The target is the molybdopterin synthase sulfur carrier subunit of a Thermoprotei archaeon: MKVKVLLASVFREAAGRKELEEEVPEGFKLADLLHELASRFQGAFNKVLTPSGEVNEDVLLFLNGMSLKKADLELKEGDLIMITSEVVGSR

The starting design is a minibinder of 87 residues: DLIEEVIKKAEKIDKDLADFFKEDYKKHPKDWELLVKMFKESLPGGSPEEIVNYVVNFIISAYKEKSPRMLRALRNFALEWVKDKNQ

Here is the predicted structure of the unmutated complex.
């Protein structure tokens, strides 16, 4: 199934692009996708989830417009994920 | 007009939610219009109803946050999206 990921702030910089189209297995969870993105791009993606699996306070994570505090949700065909940070690329 | 459909859908959910959006839209109409544009560009096959639903979901999320930080972050997201030269 396919999902779309929109990126801003430090996540866009880490990935080098503002959007991703990801093909994922059936039953794949948002947390699984976030871990894959962290493995692929590193940087800010390594800090989206806390060790307890909650969304970090500095991160704004949305699934189809709904703000999330946890990412243990199953993804569905056509889901739109948005990831940004209130902390704009610090300098 | 997608903004009017957003208002209608928000009113059906909760009048206070709709009033929250109308007040912010009155102050910052271009920010919400940019958000809609971002969704249209990201989902070229997406229906107007899908876009309305995503906007309403953002309104709900911002309303529940009880602080301006989520609205500010969403505005910055949309502005950055439109002006982004990485593509």
């Amino acid at each position: 199934m396919k999902v779309k990921v929109l990126l801003a702030s430090v996540f866009r910089e880490a990935a080098g692009r503002k959007e991703l189209e990801e093909e994922v297995p059936e039953g794949f969870k948002l947390a699984d996708l976030l871990h894959e993105l962290a493995s692929r791009f590193q940087g800010a993606f390594n800090k989206v989830l806390t060790p307890s699996g909650e969304v970090n306070e500095d991160v704004l994570l949305f699934l189809n417009g709904m703000s999330l505090k946890k990412a243990d949700l199953e993804l569905k065909e056509g889901d739109l994920i948005m990831i940004t940070s209130e902390v704009v690329g610090s300098r | 007009d997608l903004i009017e459909e957003v208002i209608k859908k928000a009113e059906k959910i909760d009048k206070d939610l709709a009033d929250f959006f109308k007040e912010d839209y009155k102050k910052h109409p271009k920010d919400w219009e940019l958000l809609v544009k971002m969704f249209k560009e990201s989902l070229p096959g997406g229906s107007p109803e899908e876009i309305v639903n995503y906007v309403v979901n953002f309104i709900i999320s911002a309303y529940k946050e009880k602080s301006p930080r989520m609205l500010r972050a969403l505005r910055n997201f949309a502005l950055e999206w439109v002006k982004d030269k990485n593509q």

The site centres on the target's strands, where Leu6, Phe62, Leu80 and Met82 form a hydrophobic surface. Around it lie the target's loop from Asn64 to Ser67 and its charged Arg12, Lys18, Glu19 and Glu86. The binder meets them mainly with its third, fourth and fifth helices. All structures and binding outcomes here come from computation, with no experimental measurement behind them. Each trial makes a mutation in the parent, the best binder so far.

The first trial puts tyrosine in place of Phe77, a fifth-helix residue resting on target Leu6, Leu7, Ala8, Met82 and Thr84. For this variant, binding is predicted to deteriorate. The tyrosine loses Leu7 and Thr84, and binder Phe39 and Trp81 also give up contacts. The added hydroxyl may fit poorly against this largely nonpolar patch.

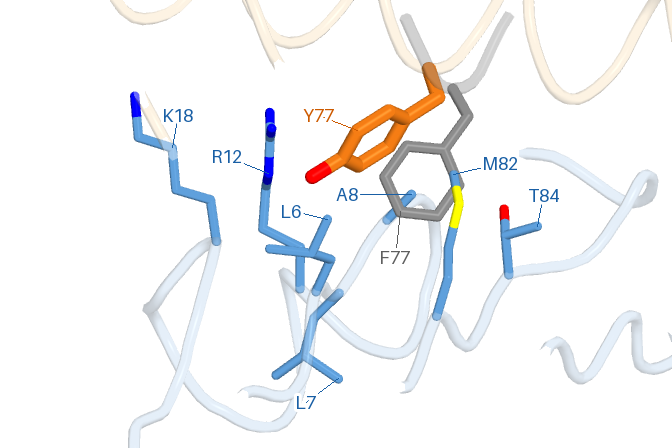
Tyrosine (orange) in place of Phe77 (gray), with target Leu6, Leu7, Ala8, Met82 and Thr84 (blue). These views use one predicted model apiece and draw its polar contacts as dashes; the discussion ignores those that don't recur across predictions.

Next comes leucine in place of Phe58, which reaches from the fourth helix to target Phe62, Gly65 and Met82 and shares a backbone hydrogen bond with Gly65. Against the target, leucine makes for a better predicted binder, and this variant becomes the parent. Its partners are unchanged, so the contacts do not explain the gain.

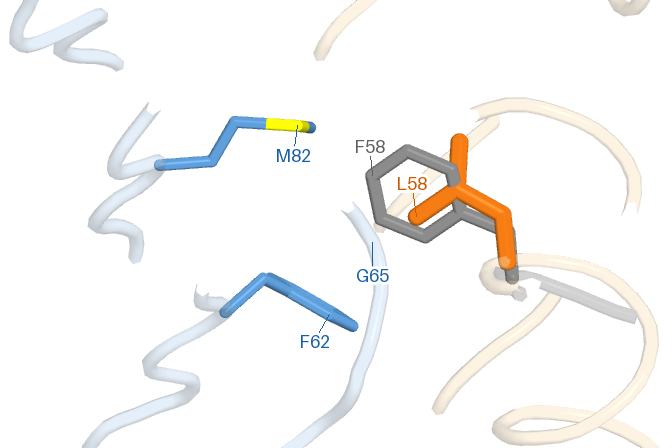
Leucine in place of Phe58, with target Phe62, Gly65 and Met82.

Threonine in place of Ser61 alters a fourth-helix residue that hydrogen-bonds to the target backbone at Gly65 and Ser67. In the model, this variant seems to bind less strongly than the parent. Threonine touches Ser67 but bonds only to Gly65, and binder Leu58 loses its backbone bond. The extra methyl group probably crowds the loop.

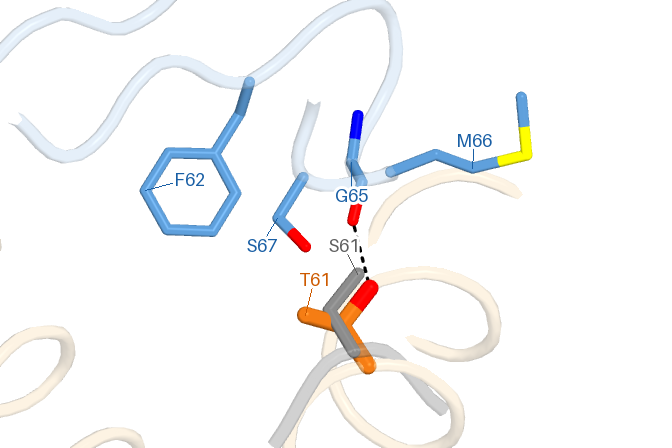
Threonine in place of Ser61, beside target Gly65, Met66 and Ser67.

Alanine in place of Phe77 removes the ring that lies across target Leu6, Leu7, Ala8, Met82 and Thr84. Binding is expected to weaken. Alanine only grazes Ala8, and binder Met38 and Phe39 lose target Met82, suggesting that the ring supports the packing around it.

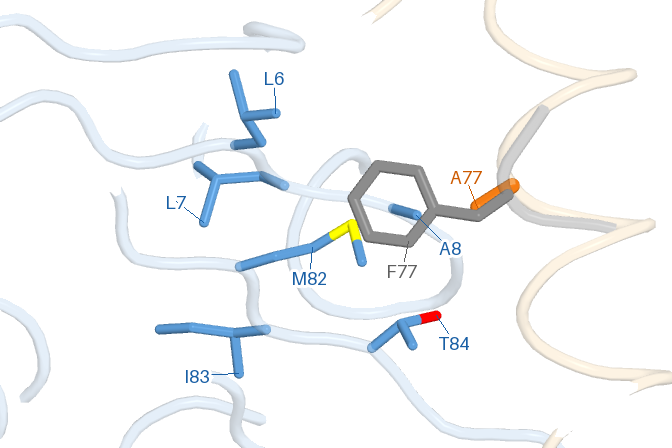
Alanine in place of Phe77, with target Leu6, Ala8, Met82 and Thr84.

On the third helix, aspartate goes in place of Ser42, which touches target Leu6 and bonds through its backbone to target Lys4. The mutation makes for a worse binder in the calculation. The bond survives, but the Leu6 contact goes, and binder Met38 parts from target Leu6 and Met82. A carboxylate, costly to strip of water, is probably unwelcome beside these nonpolar groups.

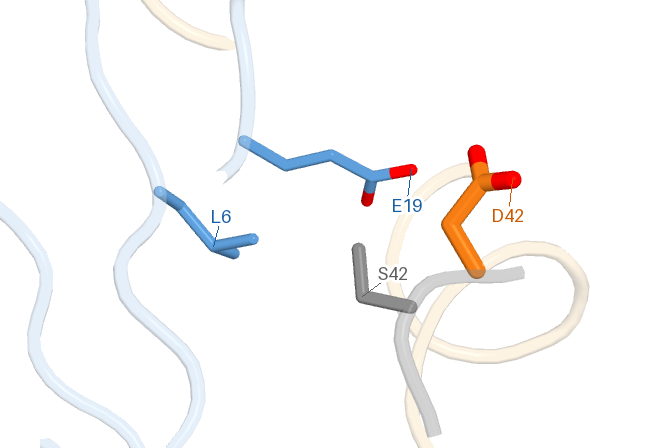
Aspartate in place of Ser42, near target Leu6 and Glu19.

Alanine in place of Ser42 takes the hydroxyl from the same neighbour of target Lys4 and Leu6. This variant is predicted to bind about as strongly as the parent, which is retained. Alanine keeps the Leu6 contact without the Lys4 bond, so neither that bond nor the hydroxyl appears essential.

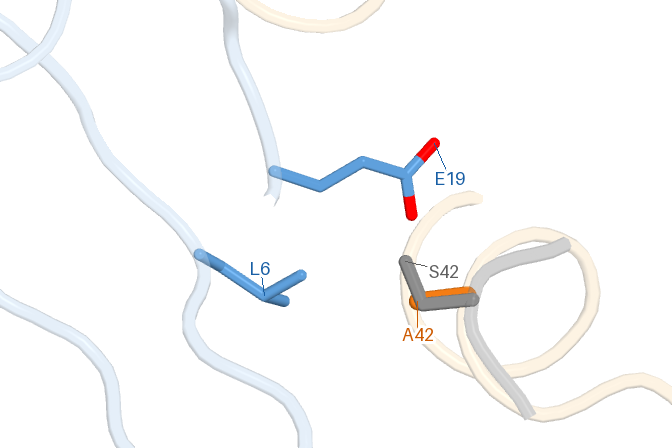
Alanine in place of Ser42, near target Leu6 and Glu19.

Lysine in place of Ser61 sets a long, charged chain where serine bonds to target Gly65 and Ser67. Predicted binding deteriorates sharply. Lysine lies against Ser67 but makes neither bond. Binder Met70 also leaves target Phe62, and binder Arg72 loses its salt bridge to target Glu86, as though the added bulk shifts the neighbouring helix.

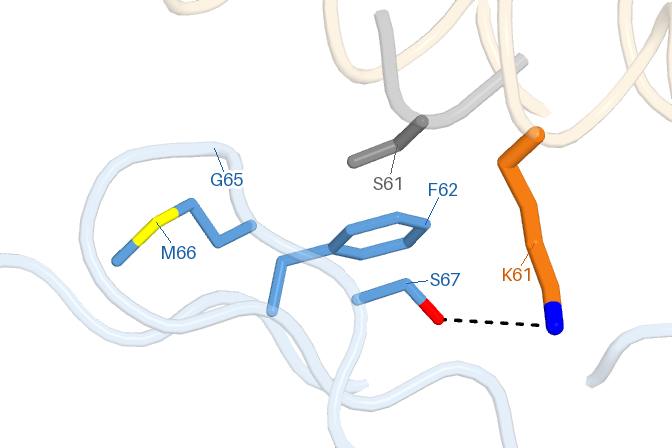
Lysine in place of Ser61, with target Phe62, Gly65 and Ser67.

Asparagine in place of Leu74 changes a fifth-helix residue that sits against target Phe62. This makes for a poorer modelled binder. Asparagine merely brushes target Phe62 and Met82, and although polar contacts appear elsewhere, an amide is apparently a weak substitute for hydrocarbon against the aromatic ring.

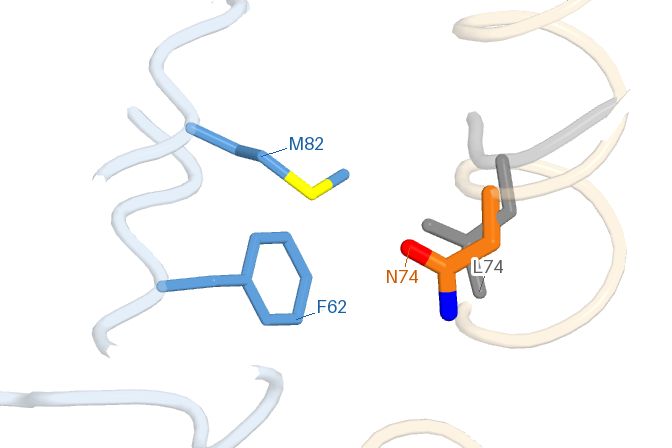
Asparagine in place of Leu74, with target Phe62 and Met82.

Tryptophan in place of Phe77 enlarges the ring on target Leu6, Leu7, Ala8, Met82 and Thr84. The variant is computed to bind less strongly than the parent. Tryptophan keeps all those partners and adds target Ile83, but binder Met38 loses Leu6 and Met82. The larger ring may gain its reach at the expense of nearby packing.

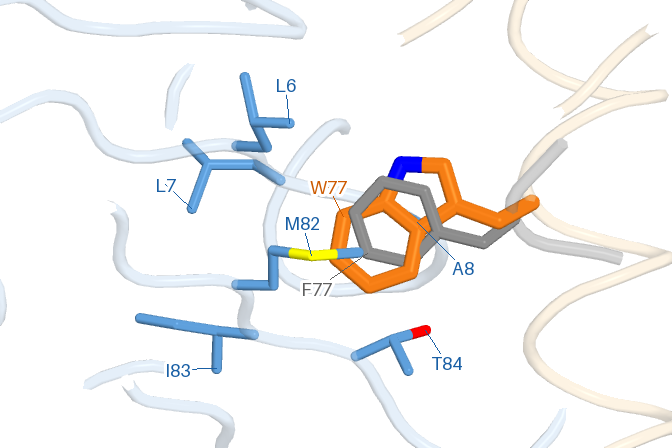
Tryptophan in place of Phe77, with target Leu6, Met82, Ile83 and Thr84.

Lysine in place of Leu74 brings a charge to the contact with target Phe62. Binding is predicted to fall steeply. Lysine still touches Phe62 and hydrogen-bonds to target Ser67 and the Gly65 backbone, but binder Ser61 loses its own bond to Gly65, and binder Leu58 leaves Phe62. The new bonds probably cannot repay these losses and the partial burial of a charge.

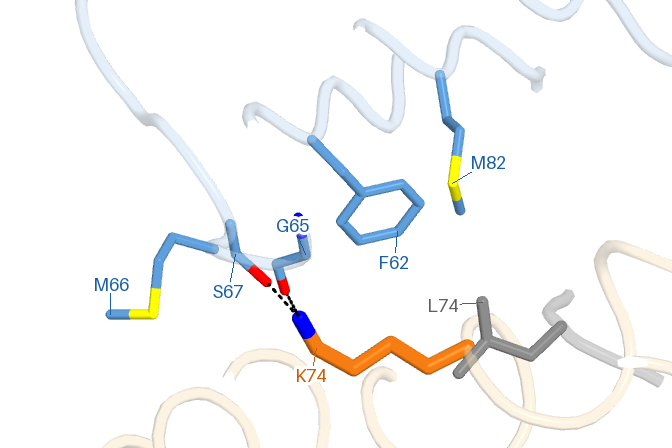
Lysine in place of Leu74, with target Phe62, Gly65 and Ser67.

Histidine in place of Ser61 puts a ring where serine bonds to the backbone of target Gly65 and Ser67. It makes for a far worse predicted binder. Histidine touches target Phe62 and bonds to Ser67, but both bonds to the backbone vanish. As with lysine here, binder Met70 loses Phe62 and binder Arg72 loses target Glu86, again suggesting too little room.

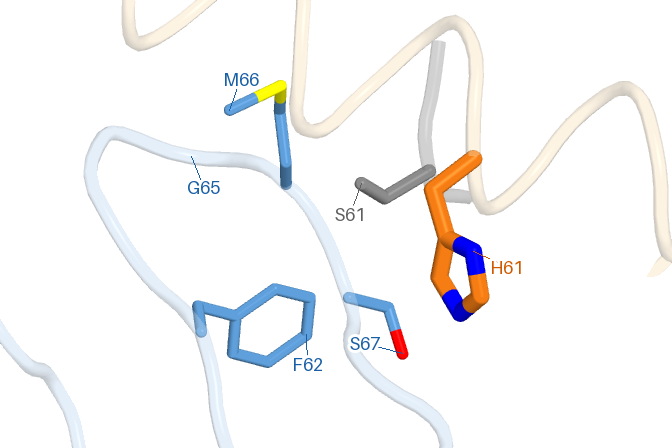
Histidine in place of Ser61, with target Phe62, Gly65 and Ser67.

Tyrosine goes in place of Met70, a fifth-helix residue touching target Phe62 and Ser67. The model suggests weaker binding than the parent's. Tyrosine keeps both partners and adds target Leu60, while binder Glu65 gains a salt bridge to target Lys69. Binder Met38 loses target Met82, but the contacts give no clear explanation.

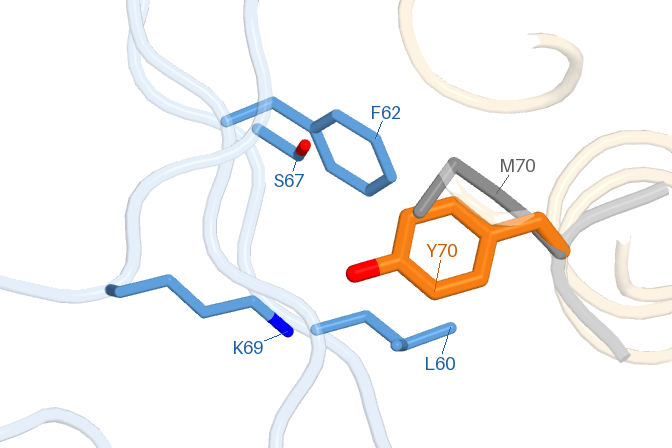
Tyrosine in place of Met70, with target Leu60, Phe62, Ser67 and Lys69.

Isoleucine in place of Phe77 offers a branched chain to the ring's partners, target Leu6, Leu7, Ala8, Met82 and Thr84. Computed binding deteriorates greatly. Only Ala8 and Thr84 remain in contact, presumably because isoleucine lacks the ring's reach.

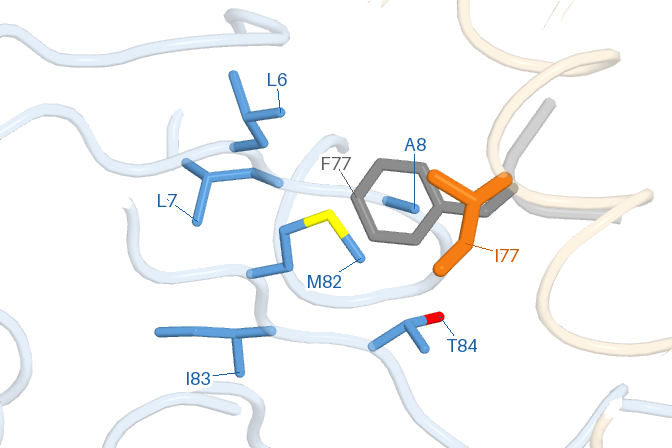
Isoleucine in place of Phe77, with target Leu6, Ala8, Met82 and Thr84.

Leucine in place of Phe77 presents the same target patch with a chain that branches farther out. This makes for a much worse binder by prediction. Leucine reaches target Ala8, Met82 and Thr84 but misses Leu6 and Leu7. Hydrophobicity alone seems insufficient, though the contacts do not explain why leucine and isoleucine fare worse than alanine.

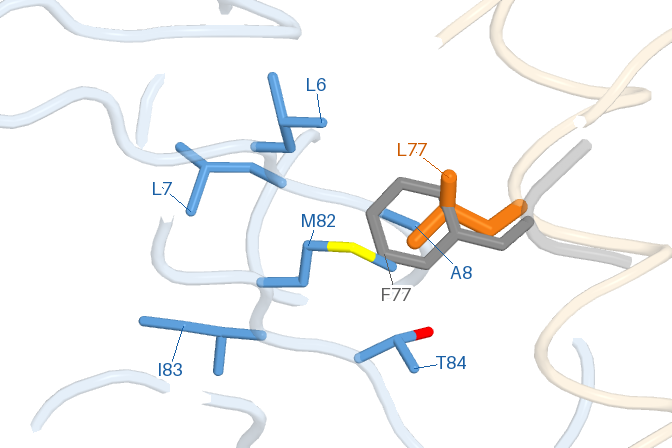
Leucine in place of Phe77, with target Leu6, Leu7, Ala8 and Met82.

Tyrosine in place of Trp81 changes a fifth-helix residue lying against target Leu6, Lys18 and Glu19. This variant is predicted to bind more strongly than the parent and succeeds it, carrying Leu58 forward. Tyrosine gives up Leu6 but hydrogen-bonds to Glu19 and, through its backbone, to Lys18. The binder's backbone also gains a bond from Asp84 to Lys18 and loses one from Glu80 to target Arg12. A smaller ring with a hydroxyl plausibly suits this charged rim.

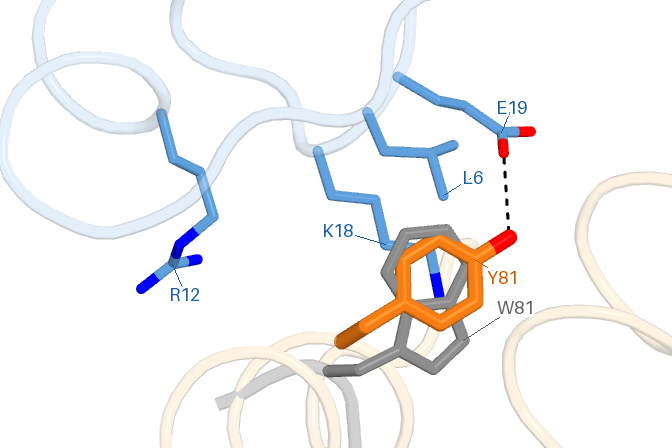
Tyrosine in place of Trp81, with target Leu6, Arg12, Lys18 and Glu19.

On the fourth helix, histidine goes in place of Asn57, which bonds to the backbone of target Asn64 and touches Gly65 and Met66 beside it. Binding is expected to persist essentially unchanged, and the parent stays. Histidine reproduces these contacts, which may explain the tolerance, while a new bond from binder Gln87 to target Arg17 brings no evident benefit.

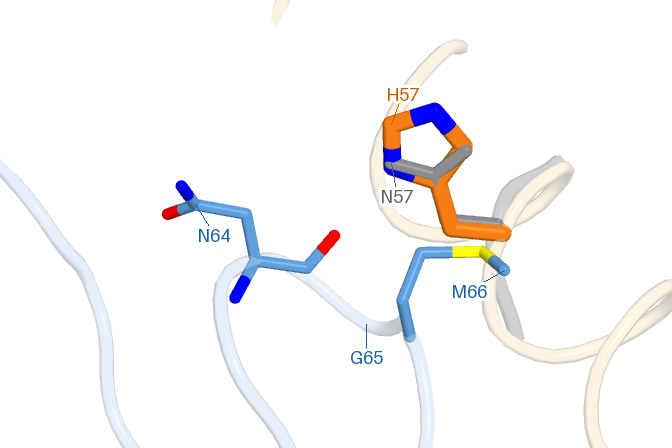
Histidine in place of Asn57, with target Asn64, Gly65 and Met66.

Alanine in place of Ser42, beside target Lys4 and Leu6, is now tried in the parent bearing Tyr81. It makes for a roughly equal predicted binder and is not adopted. Both the Leu6 contact and the backbone bond to Lys4 remain, again implying that the hydroxyl contributes little.

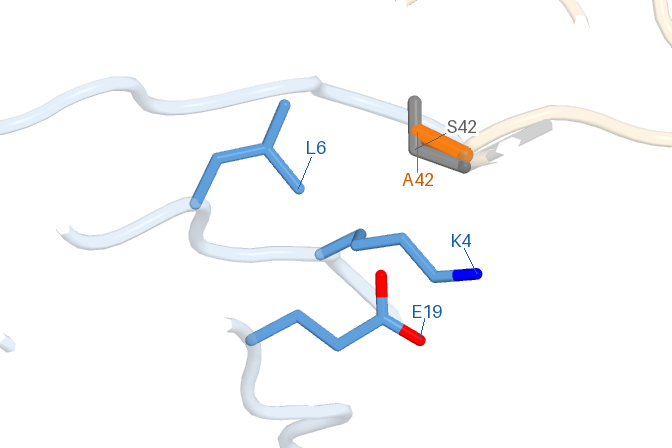
Alanine in place of Ser42, with target Lys4, Leu6 and Glu19.

The best design has leucine in place of Phe58 and tyrosine in place of Trp81. Its interface is modelled with confidence, and it is predicted to bind far better than the starting design: DLIEEVIKKAEKIDKDLADFFKEDYKKHPKDWELLVKMFKESLPGGSPEEIVNYVVNLIISAYKEKSPRMLRALRNFALEYVKDKNQ

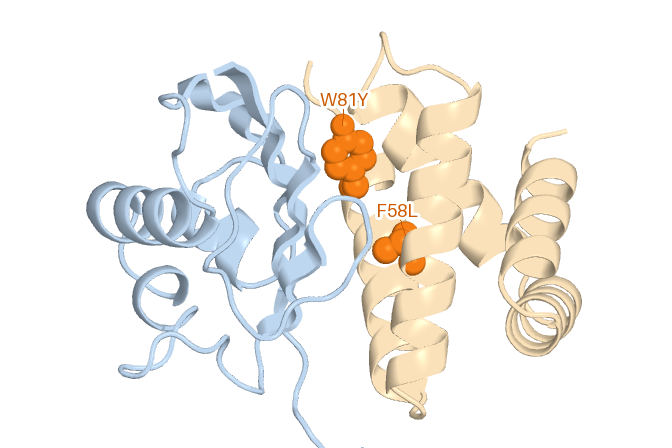
The final complex, with the target pale blue, the binder pale orange, and binder Leu58 and Tyr81 as orange spheres.

The predictions favor a binder that covers the target's hydrophobic centre with closely fitted nonpolar side chains. Binder position 77 prefers phenylalanine to every replacement tried, whether larger, smaller or more polar. Against target Phe62, leucine is favored over phenylalanine at binder position 58 and over asparagine or lysine at 74, and methionine over tyrosine at 70. Binder Met38 and Phe39, never mutated, extend this cover, and many of the poorer variants disturb their packing.

At the edges, the predictions favor a small serine at binder position 61, bonding to the target's loop backbone, and tyrosine at 81, beside target Lys18 and Glu19. Binder position 57 accepts asparagine or histidine, and 42 serine or alanine. The changes to avoid are added bulk at 61, a negative charge at 42, a polar or charged group at 74, and new contacts made at the cost of existing packing.